The target is a homeodomain-like domain-containing protein from Actinomycetes, possibly just one domain of it. The site is largely helical and rich in charged side chains.

Target sequence: MAVMARDEIPELRDLRDEYDRARDALMAAIHKHLDAGESNARIARSVDWSREYVARIRKERDAERGDQGDAGAGARG

The binder is an antibody Fv, starting from: VH: EVQLVQSGAEVKKPGESLNISCKASGYSFTNSFVAWVRQLPGKGLEWMGIIDPGNSDTRYSPSFQGQVTISADKSISTAYLQWRSLKASDSAVYYCARNWFWISFSSLWGRGTLVTVSS VL: QSVLTQPPSVSGAPGQRVTISCAGSSSNIGGGYLVYWYQQLPGTAPKLLIYGNDYRYSGVPDRFSGSKSGTSASLAITGLQAEDEADYYCQSAESSGTSTSVFGTGTKVTVL

This is the structural model for those sequences.
């Protein structure tokens, strides 16, 4: 085993790594479904979040893309 | 508009301190993370570390732990990368980027801050 | 600290297919972590191409595709075009200690 010692509790380290992986995968999947045109409400129900929170993620993601290309800062909608 | 605006280029001498900034606009600063990435002249990207601005928790690459300090001021939506004592080997372009979580992808990038350290 | 190893360069003629490998280990790609890909045009900041191993980011042409197998990942560019001449980086998480992130060594794509 090539674990570098940090005086950690192995069980807790393993669970935290698993949580980080799952949270990352959840965010990637949410972005995939947003890109596929899935409704905010269905995504929210699927992950037990509010529709308002999912709507904010979509809004911020869409604004981010508008700043980065030919759909540029002028894109509205 | 959603953007990360980085502070301007810096020309410094070895031993001087430096604090460069990354100001977020157009999105909720505390609902996402800010990563810092170094690019040495003619070299690739090196992930330095990341901060959760909501609680100031940080994670550093082992290569950068103890070398720099990452911080944030959520009242002005700004993240910082700080050196106590610069070295010539710190000459590089430094990027900030928005992450959706600690280890997630970086979809929004600043334009970079060129830091030149020479005697 | 681990490194994701990429070939330093690959080249192809317009219309050809090129692939860029990203070799990791059990502590990153092989540990179940996702792979992301970035394009960096000369003199500019990186741009996201691929997230979640194989999801194209919005606006990215479908001639870019990603894949992951075992401890490695790959980016393919089909129908190579002059504007694809850039540096390309893979990225994944690293779990040796606190989970952090790591970039690949970078690959320069040259269009002949």
């Amino acid at each position: 085993m090539a674990v570098m010692a940090r005086d950690e509790i192995p069980e807790l380290r393993d669970l935290r790594d698993e949580y980080d992986r799952a949270r990352d995968a959840l965010m990637a999947a949410i972005h995939k479904h947003l890109d596929a045109g899935e409704s905010n409400a269905r995504i929210a129900r699927s992950v037990d979040w509010s529709r308002e929170y999912v709507a904010r993620i979509r809004k911020e993601r869409d604004a981010e893309r508008g700043d980065q290309g030919d759909a540029g800062a002028g894109a509205r909608g | 508009e959603v953007q990360l605006v980085q502070s301007g280029a810096e020309v410094k001498k070895p031993g001087e301190s430096l604090n460069i900034s990354c100001k977020a606009s157009g999105y909720s600063f505390t609902n996402s993370f800010v990563a810092w990435v170094r690019q040495l002249p003619g070299k690739g990207l090196e992930w330095m570390g990341i901060i959760d601005p909501g609680n100031s928790d940080t994670r550093y690459s082992p290569s950068f732990q103890g070398q720099v300090t990452i911080s944030a001021d959520k009242s002005i939506s700004t993240a910082y990368l700080q050196w106590r004592s610069l070295k010539a080997s710190d000459s590089a372009v430094y990027y900030c980027a928005r992450n959706w979580f600690w280890i997630s992808f970086s979809s929004l990038w600043g334009r970079g801050t060129l830091v030149t350290v020479s005697s | 600290q681990s490194v994701l190893t990429q070939p330093p360069s690959v080249s192809g003629a317009p219309g050809q297919r090129v692939t860029i490998s990203c070799a990791g280990s059990s502590s990153n790609i092989g540990g179940g972590y996702l792979v992301y890909w970035y394009q960096q045009l000369p003199g500019t900041a990186p741009k996201l191409l691929i997230y979640g191993n194989d999801y194209r980011y919005s606006g990215v042409p479908d001639r870019f595709s990603g894949s992951k197998s075992g401890t490695s990942a790959s980016l393919a560019i089909t129908g190579l075009q002059a504007e694809d001449e850039a540096d390309y980086y893979c990225q994944s998480a690293e779990s040796s200690g606190t989970s952090t992130s790591v970039f690949g060594t970078g690959t320069k794509v040259t269009v002949l």

Binder residues are marked HC (heavy chain) or LC (light chain), numbered sequentially along each chain; unmarked residues are the target's. All structures and binding outcomes here are predictions, with no measurements behind them. Each variant is compared with the baseline, the best design so far.

LC Tyr36 in CDR-L1 hydrogen-bonds to Asp24, and LC Ser99 in CDR-L3 to Asp17. Will LC Tyr36 to Met and LC Ser99 to Lys strengthen binding? No, predicted binding is weaker. The variant cannot be placed reliably, but methionine's lack of a hydroxyl for Asp24 may contribute.

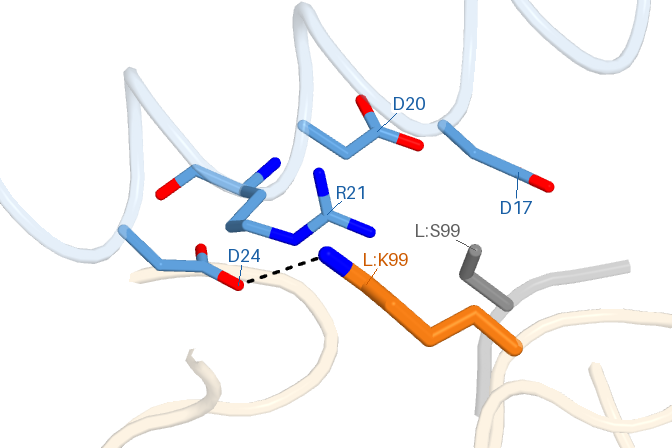
LC Ser99 to Lys near Asp17 and Asp20, with old side chains gray, new ones orange and target residues blue. Dashes in these pictures mark polar contacts in a single prediction; the discussion ignores those that don't recur across predictions.

Should a variant with HC Tyr27 to Phe, HC Ser107 to Gly, LC Tyr36 to Arg and LC Tyr55 to Arg bind worse? The originals touch, respectively, Glu60, Glu64, Asp24, and Ala28 with Lys32. Yes, it is predicted to bind far worse. No dependable pose emerges; lost hydroxyls and a positive charge beside Lys32 are plausible causes.

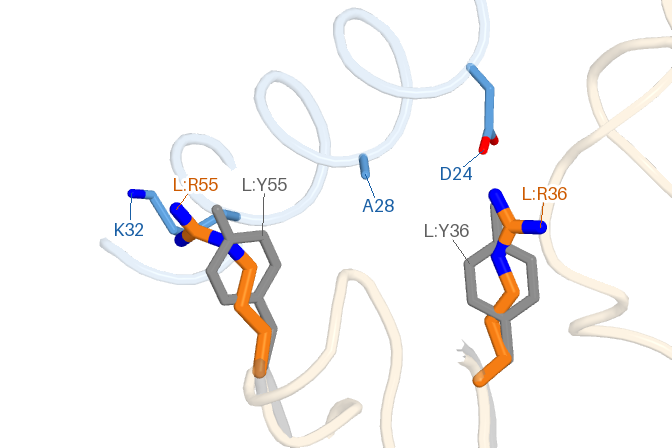
LC Tyr55 to Arg and LC Tyr36 to Arg, overlaid on the baseline pose, with Asp24, Ala28 and Lys32.

In CDR-H3, HC Arg98 forms salt bridges with Glu60 and Glu64, HC Phe101 lies against Asp20 and Arg23, and HC Phe105 against His31. What is the effect of HC Arg98 to Lys, HC Phe101 to Leu and HC Phe105 to Trp? Favourable: predicted binding improves, making this the baseline. Lysine keeps the Glu64 bridge, leucine meets Arg23 and Met27, and tryptophan spans Met27, Ala28 and His31. Together they probably cover this nonpolar patch better.

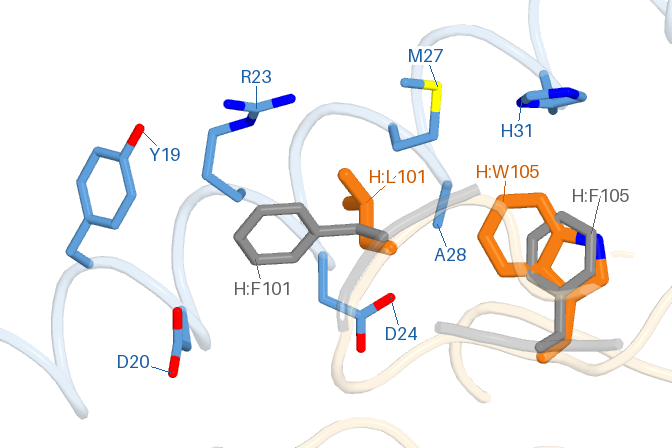
HC Phe101 to Leu and HC Phe105 to Trp beside Arg23, Met27, Ala28 and His31.

HC Ser28 grazes Glu60, HC Leu101 contacts Arg23 and Met27, LC Ser58 hydrogen-bonds to Arg65, and the LC Gly97 backbone to Arg13. Will HC Ser28 to Glu, HC Leu101 to His, LC Ser58 to Glu and LC Gly97 to Tyr tighten the grip? No, it is predicted to be much weaker. LC Glu58 bridges to Arg65, but histidine leaves Met27, tyrosine trades Arg13 for Val3, and HC Glu28 makes no lasting contact, perhaps repelled by Glu60.

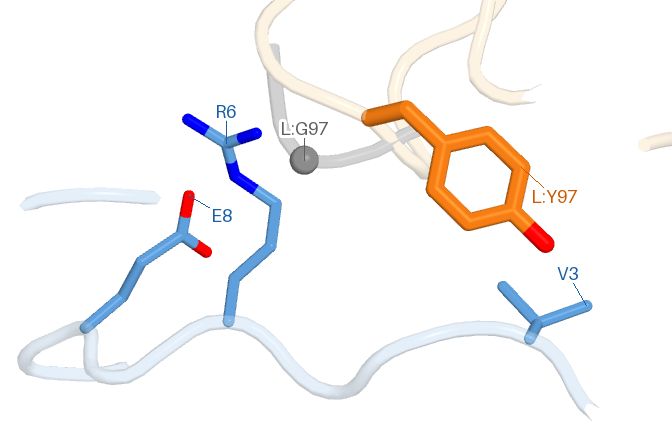
LC Gly97 to Tyr with Val3, Arg6 and Glu8.

Should HC Ser28 to Gly, LC Thr98 to Ile and LC Ser99 to Gly weaken binding? The first skims Glu60, while the others hydrogen-bond to Arg13 and Asp17. No, predicted binding is about the same, and the baseline stays. Isoleucine rests on Arg6 and CDR-L3 loses hydrogen bonds, possibly offset by new ones from HC Gly28 to Glu60 and HC Asn31 to Arg56 and Glu60.

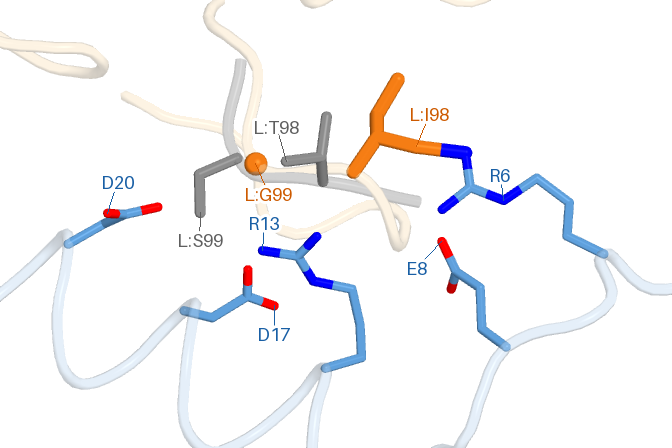
LC Thr98 to Ile and LC Ser99 to Gly near Arg6, Arg13 and Asp17.

LC Tyr33 leans on Arg21, LC Tyr36 bonds to Asp24, and LC Ser58 to Arg65. What do LC Tyr33 to Phe, LC Tyr36 to Trp and LC Ser58 to Gly do? Predicted binding suffers greatly. Phenylalanine keeps Arg21 and adds Asp17, but tryptophan loses Asp24 and glycine scarcely reaches Arg65. These lost hydrogen bonds, along with others in CDR-L3, probably explain the drop.

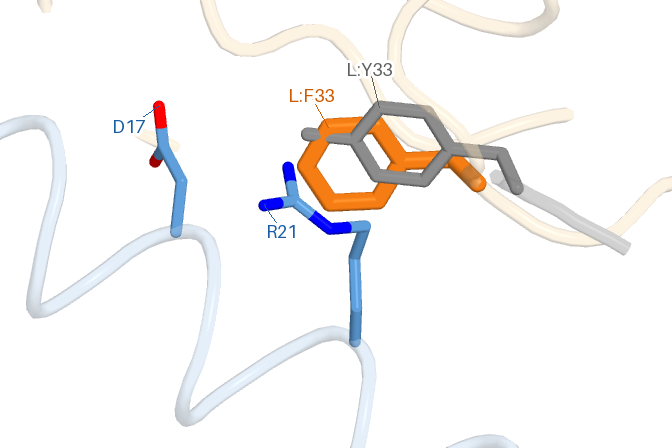
LC Tyr33 to Phe beside Asp17 and Arg21.

HC Trp100 nestles against His31, Ile57, Glu60 and Arg61, HC Ser104 brushes Asp24, and the LC Gly31 backbone bonds to Arg21. Will HC Trp100 to Arg, HC Ser104 to Thr and LC Gly31 to Ser give stronger binding? No, far weaker binding is predicted. The pose is uncertain, though losing the broad ring between the target's helices is a likely cause.

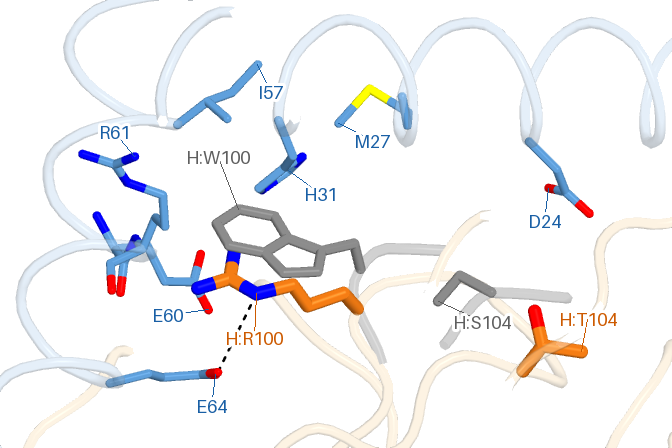
HC Trp100 to Arg and HC Ser104 to Thr with Asp24, His31, Ile57 and Arg61.

Should HC Ser28 to Asn, HC Ser104 to Tyr and LC Gly31 to Val bind worse, given that the serines graze Glu60 and Asp24 and the glycine bonds to Arg21? Yes, far worse in the model. Asparagine finds no stable partner, tyrosine presses on Asp24, and valine touches Arg21 without the hydrogen bond. LC Tyr36 also loses its Asp24 bond, suggesting crowding.

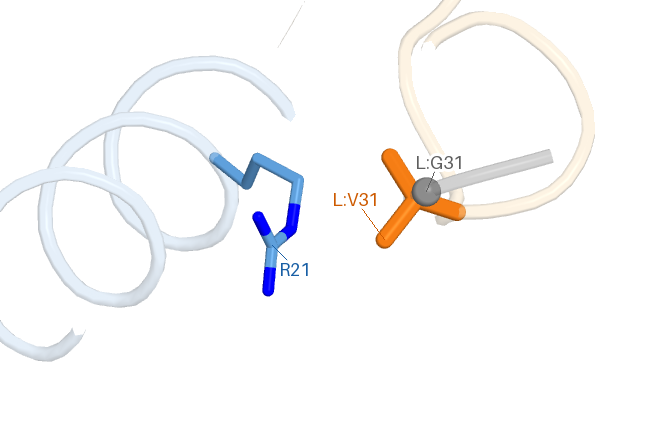
LC Gly31 to Val beside Arg21.

HC Lys98 and HC Ser107 both hold Glu64, while HC Ser104 sits near Asp24. How do HC Lys98 to Gly, HC Ser104 to Met and HC Ser107 to Leu affect binding? Very unfavourably, by prediction. No trustworthy complex results, but neither glycine nor leucine has a polar side chain for Glu64, which may matter.

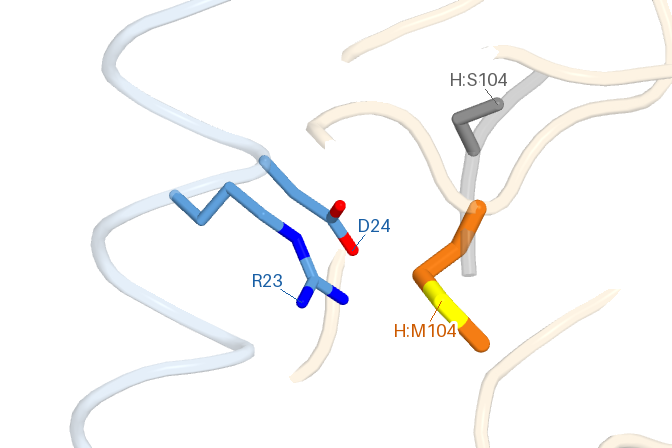
HC Ser104 to Met near Arg23 and Asp24.

HC Trp100 lies between His31 and Arg61, and framework LC Tyr51 covers Ala28 and His31 while hydrogen-bonding to Asp35 and the helix backbone. Will HC Trp100 to Tyr and LC Tyr51 to Arg engage the target more strongly? No, much less strongly, as modelled. The placement is unreliable; plausibly, a smaller ring and a flexible charged chain cannot reproduce this packing.

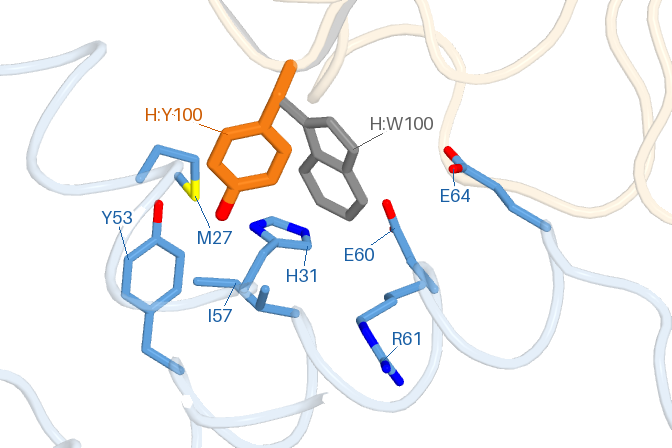
HC Trp100 to Tyr, overlaid on the baseline pose, with Met27, His31, Ile57 and Arg61.

Should HC Trp105 to Tyr, LC Tyr55 to Gln, LC Tyr57 to Gln and LC Ser99 to Asn weaken binding? The originals touch, in turn, the Met27 patch, Ala28 with Lys32, Arg65 lightly, and Asp17 with Asp20. Yes, predicted binding is worse. HC Tyr105 hydrogen-bonds to His31 and Arg61, LC Gln57 to Arg61, and LC Asn99 to Asp20, while LC Gln55 retains only Lys32. Lost packing over Met27 and Ala28 may outweigh these gains.

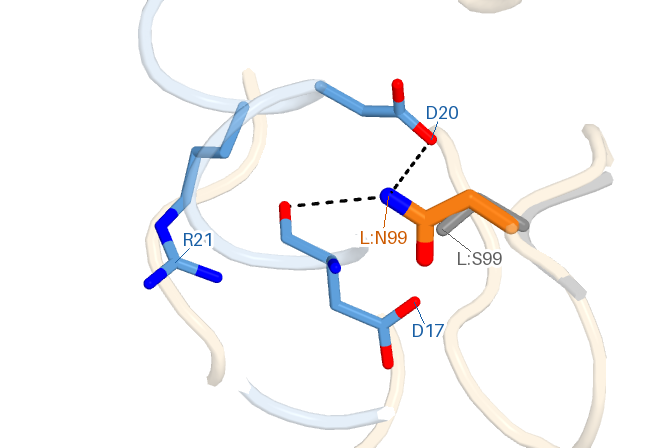
LC Ser99 to Asn with Asp17, Asp20 and Arg21.

HC Leu101 meets Arg23 and Met27, HC Ile103 meets Asp20, LC Leu34 meets Asp24 and Ala25, and LC Ser96 has no regular partner. What follows from HC Leu101 to Ile, HC Ile103 to Val, LC Leu34 to Phe and LC Ser96 to Lys? Predicted binding suffers badly. With no credible pose the cause is unclear, though this helix face may be sensitive to side-chain shape.

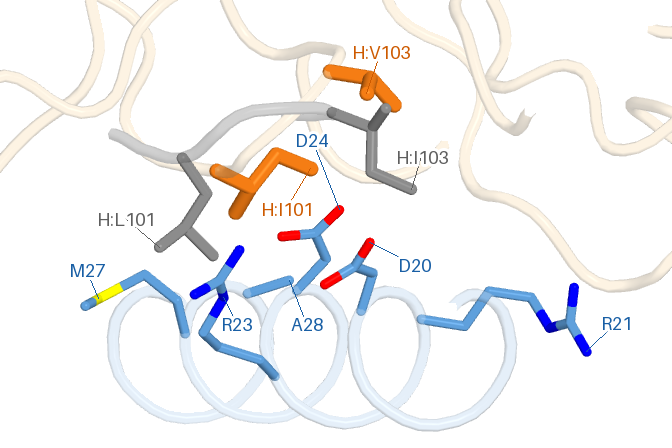
HC Leu101 to Ile and HC Ile103 to Val with Asp20, Arg23, Asp24 and Met27.

Will HC Ser104 to Thr, at the edge of Asp24, and LC Tyr33 to Arg, where the ring rests on Arg21, strengthen binding? No, it is expected to weaken. Threonine still only grazes Asp24, while arginine bridges to it and stays against Arg21. HC Arg59 and HC Ile103 lose Asp20, and LC Leu34 loses Ala25, which probably costs more than the bridge provides.

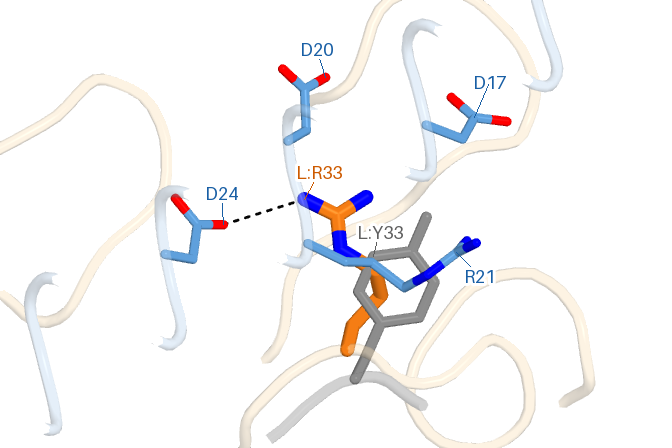
LC Tyr33 to Arg near Arg21 and Asp24.

In CDR-H3, neither HC Asn99 nor HC Leu108 steadily touches the target in this baseline. Should HC Asn99 to Thr and HC Leu108 to Lys bind worse? No, the variant is predicted to bind better and becomes the baseline. Threonine makes no lasting contact, but lysine lies against Glu64, where positive charge may help. HC Trp100 also regains Met27, and HC Val2 forms a backbone hydrogen bond with Ala63.

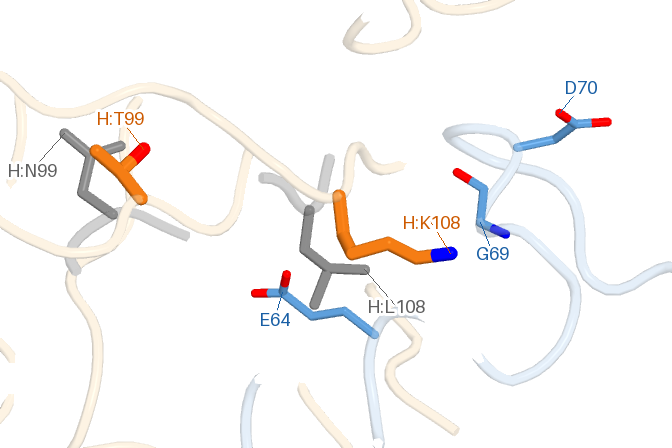
HC Leu108 to Lys and HC Asn99 to Thr with Glu64 and Asp70.

HC Asp57 has no steady partner, while LC Tyr57 now hydrogen-bonds to Glu64, LC Thr98 to Arg13, and LC Ser99 to Asp17. What is the effect of HC Asp57 to Asn, LC Tyr57 to Leu, LC Thr98 to Gly and LC Ser99 to Asn? Predicted binding improves, and all four are kept. HC Asn57 remains free, leucine rests on Arg65, and LC Gly97 bonds to Arg6, perhaps helped by its flexible new neighbour. LC Asn99 bonds to Asp20 and the Asp17 backbone, but it also appeared in a weaker variant, so no single replacement earns the credit.

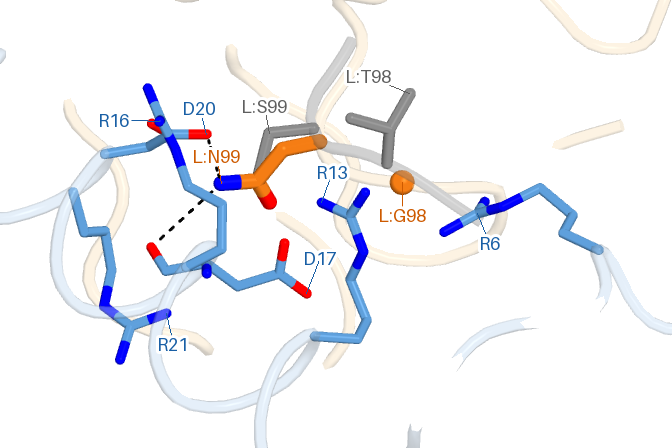
LC Ser99 to Asn and LC Thr98 to Gly with Arg6, Arg13, Asp17 and Asp20.

This last variant is the best overall, with a confidently modelled interface and predicted binding far better than at the start.

Final sequence: VH: EVQLVQSGAEVKKPGESLNISCKASGYSFTNSFVAWVRQLPGKGLEWMGIIDPGNSNTRYSPSFQGQVTISADKSISTAYLQWRSLKASDSAVYYCAKTWLWISWSSKWGRGTLVTVSS VL: QSVLTQPPSVSGAPGQRVTISCAGSSSNIGGGYLVYWYQQLPGTAPKLLIYGNDYRLSGVPDRFSGSKSGTSASLAITGLQAEDEADYYCQSAESSGGNTSVFGTGTKVTVL

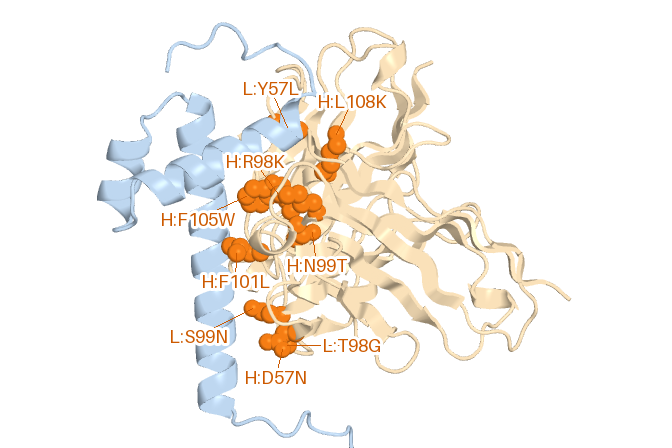
The final complex, with the target pale blue, the binder pale orange and the replaced side chains as orange spheres.

So what does this target want? Since replacements came in groups, individual preferences are inferences. The predictions favor a hydrophobic centre, with HC Trp100, HC Leu101 and HC Trp105 over Met27, Ala28, His31 and Ile57, flanked by LC Tyr51 and LC Tyr55. Around it they favor partners for the acids: LC Tyr36 and a small HC Ser104 at Asp24, HC Lys98 and HC Ser107 at Glu64, HC Lys108 near Glu64 and Asp67, and LC Asn99 at Asp20. They disfavor shrinking or charging the central aromatics, replacing LC Tyr36, enlarging HC Ser104 or LC Gly31, and adding salt bridges at the expense of existing packing.